Engineer: The target is an SRPBCC domain-containing protein. Its site is a largely hydrophobic helix with neighbouring loops and strands, and the binder is a 78-residue minibinder with three helices.

Target sequence: MQATEQTTIRWPEEFQPDRCAVHVRNELEIAAPASHVWSWLVHARLWPTYYDNSHNVVFVTDTDSSILRENTRFTWRTFDVNLQSQVREYVEGERIAWDARGLLGLYVYHAWLIIPRDEHNCLVITEEAQHGLPARMSKLFFPNRMYTQHQRWLEQLQLMAKQGLPSEK

Starting binder: DFSVFRGLSPEEKQAKRQEGADILADHPDELHDVLLFIVATASLPPEEKAEAYREFAEVLRRGEAILRERRRETGEPQ

Co-folded model of the target and the binder:
């Protein structure tokens, strides 16, 4: 499949990958319906139950929801970094992206794209780009850490999506 | 699994130590805090953490040496 607007991440100008200190891309062909993957992905309160690099997900807006939507602000901890995050792109069933800020000038953009293959299969793409001194130094010391953890997130999404949909609470 | 400078040759590690030192020397007010932040956020096993501390200490030492040289050249007090 050629790269097109439908098959690539849409980057804000300030997060164009060639302008960022860090850029990581992951993908996985997932043996589950796109709708199942989407449901687990946007159900952010459940991330810690299946992705052990996520903790303390707290919604600042949409506080009665477990599900991210356009402009949802939330805080969470990943890579032992506390992040204040906001959803910036939301296309139901297809795309979600959020930016986030951490200490010491850490500023990141994390985007997801789900492309259905057929009724039982999809391609899931996730990419993250980062600014800031902590990002530069972390990449220098641990060049593969984010790639490895994001691949694990994709693998865990597949496991959950194959089992079904998140429980509503 | 996520050892500092994983997969690098000795020569590549030295280049990375120098690169880190140069970056930190350009940010003297953040130098210690950024290294402590990275160690605190590494989630490493004890033996890997000890290795990370050794590498971070070397990068810090080099960055501090660059800053001392710059201060001598400008006449700024410590």
């Amino acid at each position: 499949m050629q790269a097109t607007e439908q098959t690539t991440i849409r980057w804000p100008e300030e997060f164009q990958p060639d302008r960022c200190a860090v850029h990581v891309r992951n993908e996985l062909e997932i043996a589950a319906p796109a709708s199942h993957v989407w449901s687990w992905l946007v159900h952010a309160r459940l991330w810690p139950t299946y992705y052990d690099n996520s903790h303390n997900v707290v919604f600042v807006t949409d506080t009665d929801s477990s599900i991210l939507r356009e402009n949802t602000r939330f805080t969470w901890r990943t890579f032992d970094v506390n992040l204040q995050s906001q959803v910036r792109e939301y296309v139901e069933g297809e795309r979600i992206a959020w930016d986030a800020r951490g200490l010491l000038g850490l500023y990141v953009y994390h985007a997801w794209l789900i492309i259905p293959r057929d009724e039982h299969n999809c391609l899931v793409i996730t990419e993250e780009a980062q600014h800031g001194l902590p990002a530069r130094m972390s990449k220098l010391f641990f060049p593969n850490r984010m790639y490895t953890q994001h691949q694990r997130w994709l693998e865990q999404l597949q496991l959950m999506a194959k089992q079904g949909l998140p429980s509503e609470k | 699994d996520f050892s500092v400078f994983r997969g690098l040759s000795p020569e590549e590690k030295q280049a990375k130590r120098q690169e880190g030192a140069d970056i930190l020397a350009d940010h003297p007010d953040e130098l210690h805090d950024v290294l402590l932040f990275i160690v605190a956020t590494a989630s490493l096993p004890p033996e890997e953490k000890a290795e990370a501390y050794r590498e971070f200490a070397e990068v810090l030492r080099r960055g501090e040496a660059i800053l001392r040289e710059r201060r001598r050249e400008t006449g700024e007090p410590q």

Analyst: All structures and binding changes here come from prediction, not measurement. Each variant is compared with its parent, the best design so far.

Engineer: Does Ile23Ser, in the binder's first helix, weaken binding?

Analyst: Yes, predicted binding is far weaker. Ile23 rests against the target's Arg136 and Met137, and with serine the binder has no reliable placement. A small polar group probably cannot cover those long side chains. Ile23 stays.

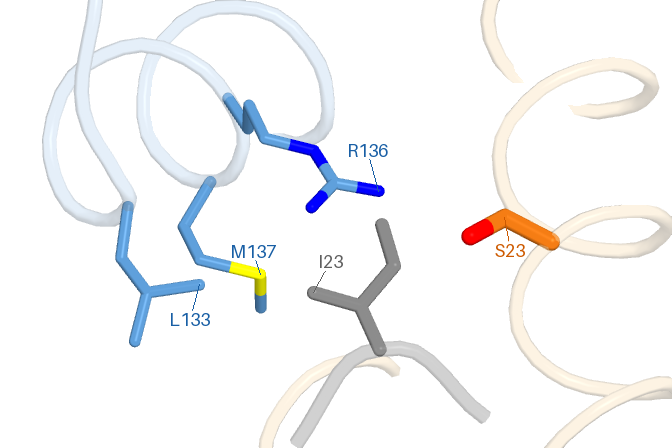
Ile23Ser overlaid on the parent's pose near target Leu133, Arg136 and Met137, with the old side chain gray, the new one orange and target residues blue. In every panel, a dashed line is a polar contact in that particular model; the discussion ignores those that don't recur across predictions.

Engineer: Suppose Ile38Val in helix 2 comes with Ala52Leu in helix 3. What happens?

Analyst: Predicted binding increases, and this becomes the parent. Val38 keeps isoleucine's contacts with target Met137, Phe141 and Phe142. Leu52 reaches both phenylalanines, where alanine has no steady contact, although binder Phe56 loses Phe142. Better coverage of the rings may help, but neither mutation can take the credit alone.

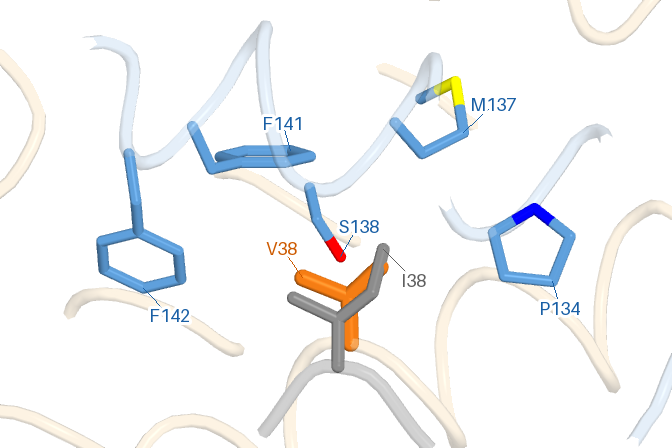
Ile38Val beside target Met137, Phe141 and Phe142.

Engineer: Claim: Phe37Ile in helix 2, with Ser43Ala in the following loop, beats the parent. Agree or disagree?

Analyst: Disagree; it is predicted to bind worse. Phe37 touches target Val81, Leu104 and Pro134, whereas isoleucine meets Leu103 and Leu104. Ser43's hydrogen bond to target Asp80 gives way to one from Ala43's backbone, and binder Thr41 loses its backbone hydrogen bond to target Arg145. Either mutation could be responsible, and neither is kept.

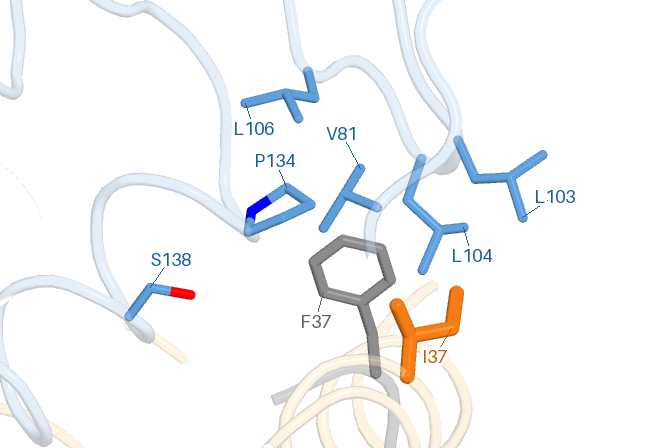
Phe37Ile among target Val81, Leu103, Leu104 and Pro134.

Engineer: Would Leu35Asp with Phe37Tyr, both in helix 2, give me a better binder?

Analyst: No, a far worse one in the prediction, with no dependable binding position. In the parent, Leu35 grazes target Met137 and Phe141, and Phe37 sits among nonpolar side chains. Burying a charge or a hydroxyl could be costly, but their effects cannot be separated.

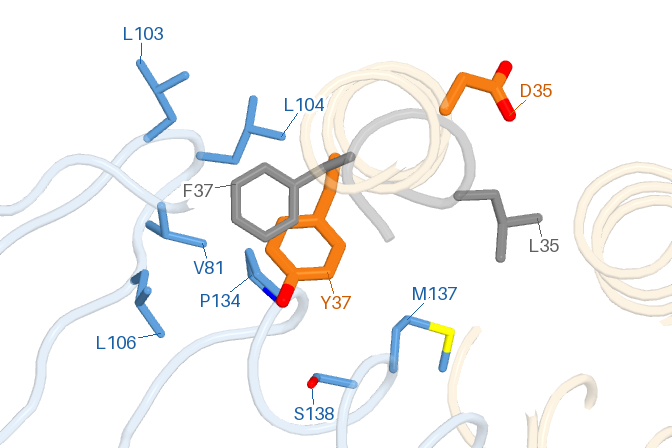
Leu35Asp and Phe37Tyr with target Val81, Leu104, Pro134 and Met137.

Engineer: Does Glu30Asp, early in helix 2, outperform the parent?

Analyst: No, it is predicted to underperform. Both side chains only brush target Leu133, so the contacts don't explain it. Aspartate generally suits helices less well, which might matter. Glu30 stays.

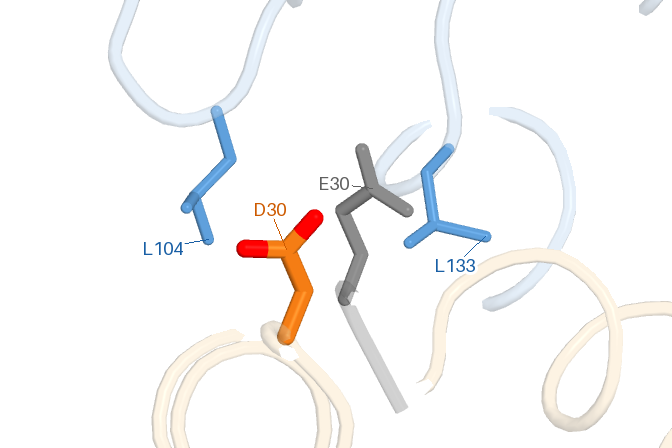
Glu30Asp near target Leu104 and Leu133.

Engineer: Does Ala42Thr, in the loop after helix 2, make a weaker binder?

Analyst: Yes, weaker as modelled. Ala42 lies against target Phe142, while threonine holds no steady contact. Binder Val38 also loses target Met137, and Thr41 its bond to Arg145. The branched side chain may not fit so close to the ring.

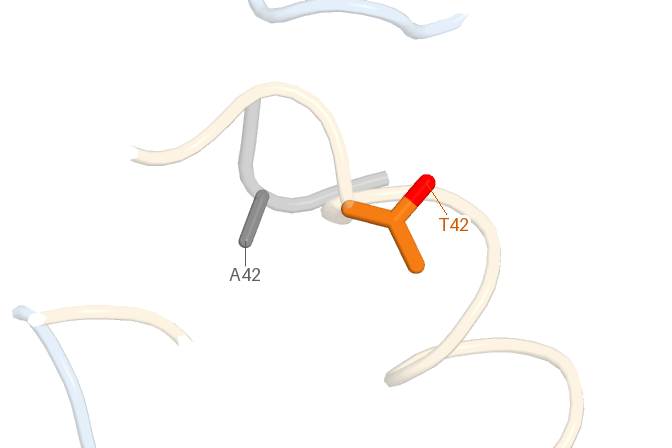
Ala42Thr with the parent overlaid on the variant's pose and no target residue close enough to draw.

Engineer: What happens if I introduce Thr41Trp at the end of helix 2?

Analyst: Predicted binding falls sharply. Thr41 contacts target Asp80 and Val81, and its backbone bonds to Arg145. With tryptophan the binder sits differently, and the new ring merely skims target Leu104. It is probably too large for the original space.

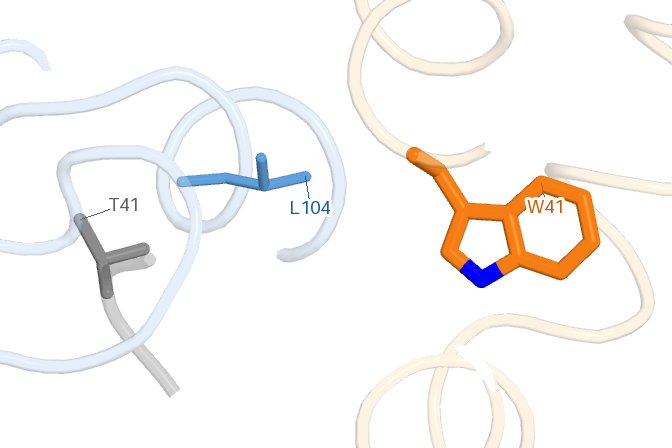
Thr41Trp near target Leu104, with the parent overlaid on the variant's pose.

Engineer: Claim: Lys16Gln, in helix 1, improves on the parent. Do you agree?

Analyst: I disagree; it is expected to bind far worse. Lys16 leans on target Leu140, and the glutamine variant has no convincing docked position. Lysine's long carbon chain may suit leucine better than a shorter polar amide does, though the lost charge could also matter.

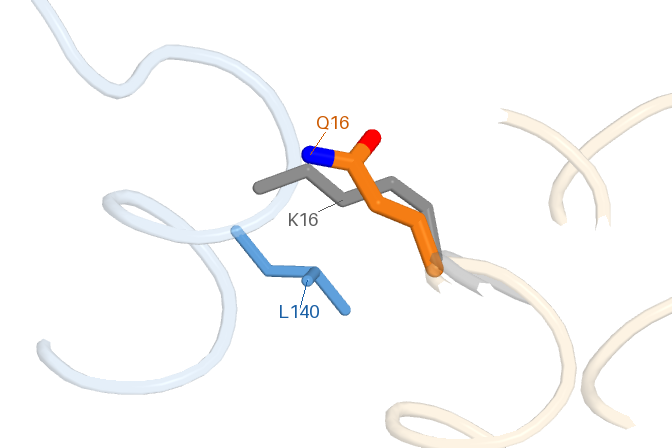
Lys16Gln overlaid on the parent's pose beside target Leu140.

Engineer: Would ordering Val38Asp get me a better binder?

Analyst: No, computed binding is far worse. Valine touches target Met137, Phe141 and Phe142, and aspartate holds none of them, probably because a charge is poorly tolerated on this oily patch. Binder Phe37 also loses Leu104 and Pro134. New contacts, including a salt bridge from binder Asp1 to target Arg145, don't compensate.

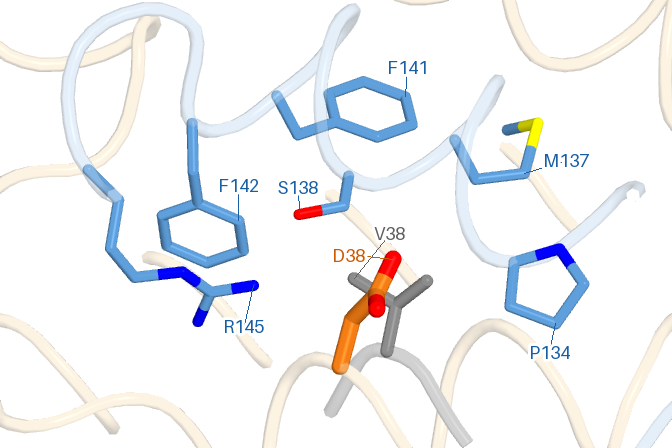
Val38Asp with target Met137, Phe141, Phe142 and Arg145.

Engineer: Does Leu52Ile outperform the parent?

Analyst: No, it is predicted to fall far short. Leucine spans target Phe141 and Phe142, but isoleucine reaches only Phe141, and binder Thr41 loses target Val81. The two are the same size, so branching next to the backbone is the likely problem. Leu52 stays.

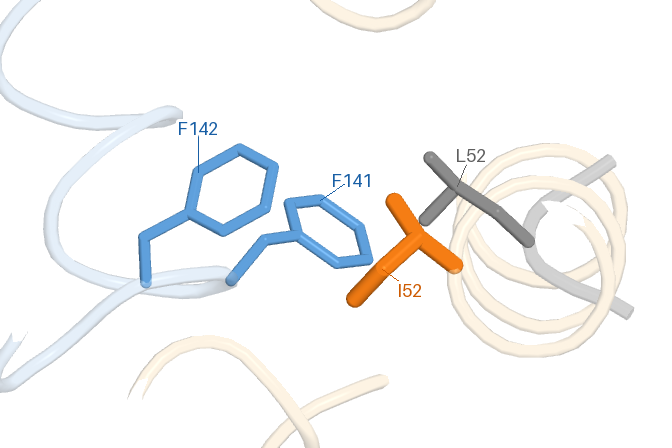
Leu52Ile beside target Phe141 and Phe142.

Engineer: Do His27Phe, in the loop after helix 1, and Glu64Leu, in helix 3, together weaken binding?

Analyst: Yes, the predicted loss is large, and the binder's placement becomes uncertain. In the parent, His27 touches target Leu133 and Glu64 has no lasting target contact. Both mutations replace polar side chains with hydrophobic ones, but the contacts don't reveal which does the harm.

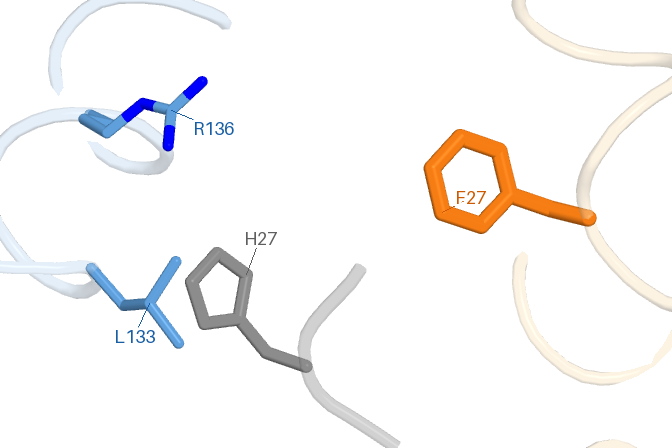
His27Phe overlaid on the parent's pose near target Leu133 and Arg136.

Engineer: What does Ala42Leu do to binding?

Analyst: Modelled binding decreases. Leucine gives up alanine's contact with target Phe142 and only grazes Asp80. Binder Val34 and Val38 both lose target Met137, despite gains elsewhere such as a salt bridge from binder Asp26 to target Arg136. Like threonine, leucine seems too bulky here.

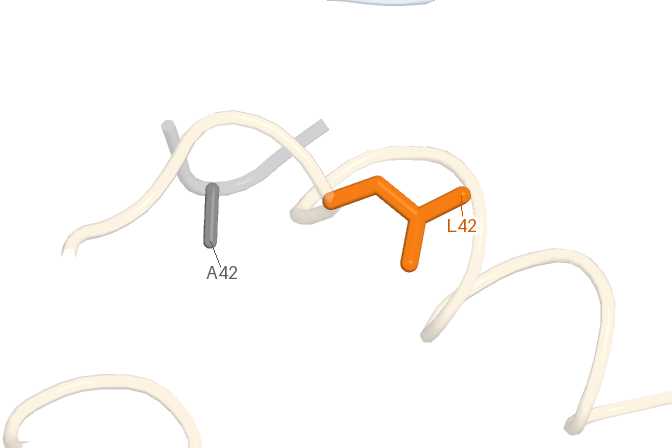
Ala42Leu with the parent overlaid on the variant's pose and no target residue within drawing range.

Engineer: Claim: Phe37Gly binds better than the parent. Agree or disagree?

Analyst: Disagree; predicted binding is worse. The ring's contacts with target Val81, Leu104 and Pro134 shrink to a light touch on Leu104, and binder Val38 and Thr41 lose contacts too. Glycine probably leaves a gap and may loosen the helix, so Phe37 stays.

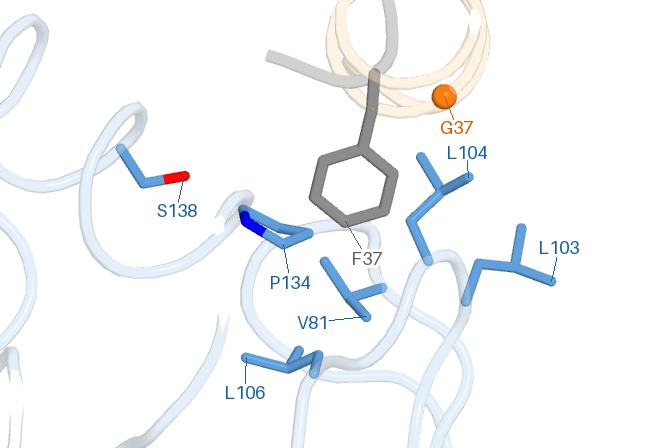
Phe37Gly among target Val81, Leu104 and Pro134.

Engineer: Would Phe56Leu, in helix 3, give me a better binder than I have now?

Analyst: Yes, a better one by prediction, and it becomes the parent. Phe56 has no steady target contact in this background, whereas leucine meets Phe141. Binder Val34 also gains target Pro134. The smaller, more flexible side chain may settle against the target's ring more easily.

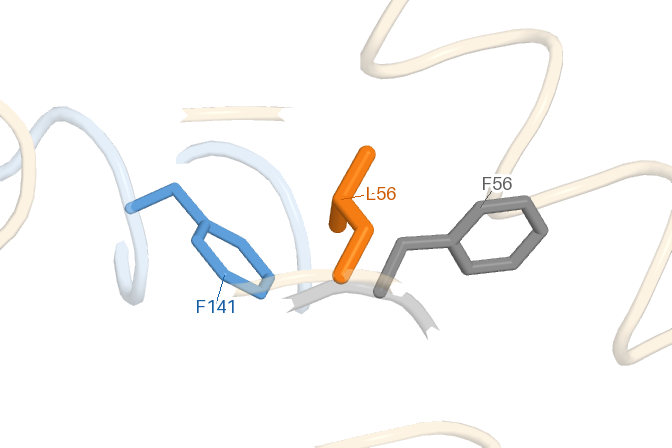
Phe56Leu beside target Phe141.

Engineer: Does Leu31Ala, in helix 2, outperform that parent?

Analyst: Yes, by a wide predicted margin, and it is carried forward. Neither residue steadily touches the target, so the effect looks indirect. Binder Lys16 gains a hydrogen bond to the backbone of target Leu140 and a contact with Phe141, while binder Phe2, Val34 and Leu44 lose Arg145, Pro134 and Phe142, respectively. Removing bulk may let the helices settle differently.

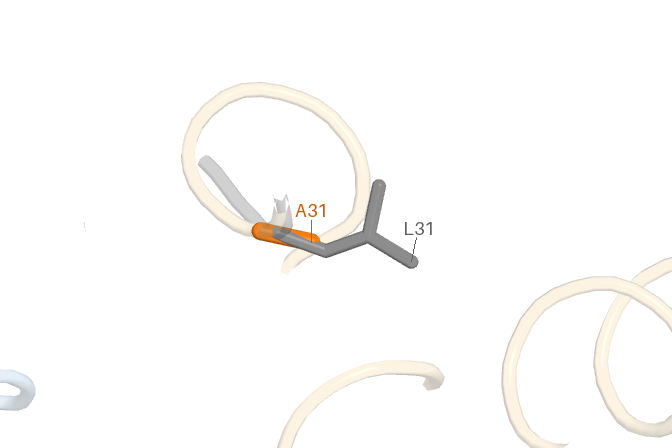
Leu31Ala, with no target residue near enough to show.

Engineer: Does Leu24Val, in helix 1, make the binder weaker?

Analyst: Yes, it is expected to be weaker. Leucine rests on target Met137, which valine scarcely reaches, presumably because it is shorter. Binder Lys16 and Val59 also lose target Phe141. Gains elsewhere, including binder Leu35 on Met137, don't make up for it.

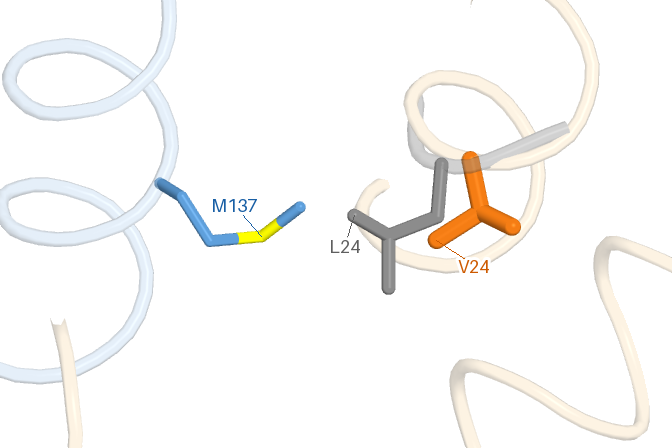
Leu24Val beside target Met137.

Engineer: What happens with Leu52Ile now that the parent carries Ala31 and Leu56?

Analyst: Predicted binding decreases. Here both side chains touch target Phe142, so the local contacts explain little, though binder Lys16 loses target Phe141. Leucine's shape appears preferable in both backgrounds, and it stays.

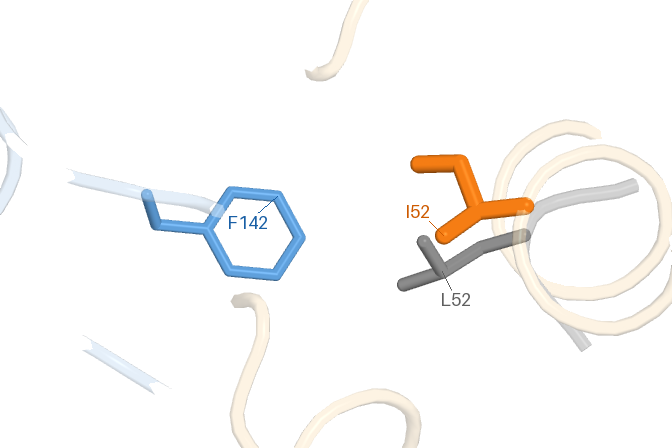
Leu52Ile beside target Phe142.

Engineer: Claim: Gly20Met, in helix 1, makes a better binder. Agree?

Analyst: No; it is modelled to bind far worse. Glycine just brushes target Met137, Leu140 and Phe141, and methionine presses against all three. Other contacts appear too, but binder Lys16 loses its packing with Leu140 and Phe141, and Val38 loses Phe142. Methionine may act as a wedge where glycine allows a close approach.

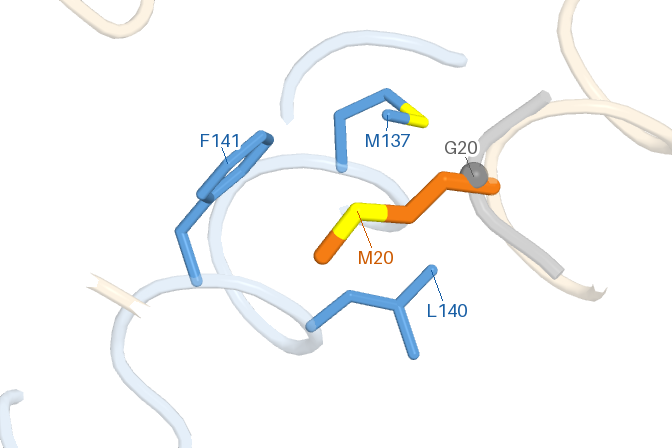
Gly20Met with target Met137, Leu140 and Phe141.

Engineer: Which design is best overall?

Analyst: The one carrying Leu31Ala, Ile38Val, Ala52Leu and Phe56Leu. It is predicted to bind far better than the start, and its interface is modelled with confidence.

Final sequence: DFSVFRGLSPEEKQAKRQEGADILADHPDEAHDVLLFVVATASLPPEEKAELYRELAEVLRRGEAILRERRRETGEPQ

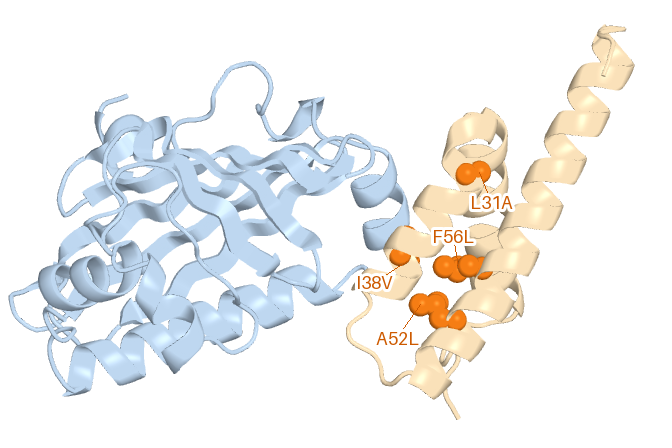
The whole final complex, with the target pale blue, the binder pale orange and side chains that differ from the start as orange spheres.

Engineer: So what does this target want from a binder?

Analyst: The predictions favor closely fitted hydrophobic side chains along the target's helix and adjoining loop. Target Phe141 and Phe142 are covered by the binder's Val4, Phe5, Val38, Ala42, Leu52, Leu56 and Val59, with leucine preferred over isoleucine at 52 and over phenylalanine at 56. Target Met137 takes the aliphatic Ile23, Leu24, Val34 and Val38. The binder's Phe37 supplies a ring between target Val81, Leu104 and Pro134, while Lys16 offers Leu140 both a long carbon chain and a hydrogen bond.

They also favor small residues at binder Gly20, Ala31 and Ala42, and a compact Thr41. They argue against bulk at 20, 41 or 42, serine at 23, a negative charge at 38, and shortening the side chains at 16, 24 or 37. A new contact is no sure gain when it displaces those of its neighbours.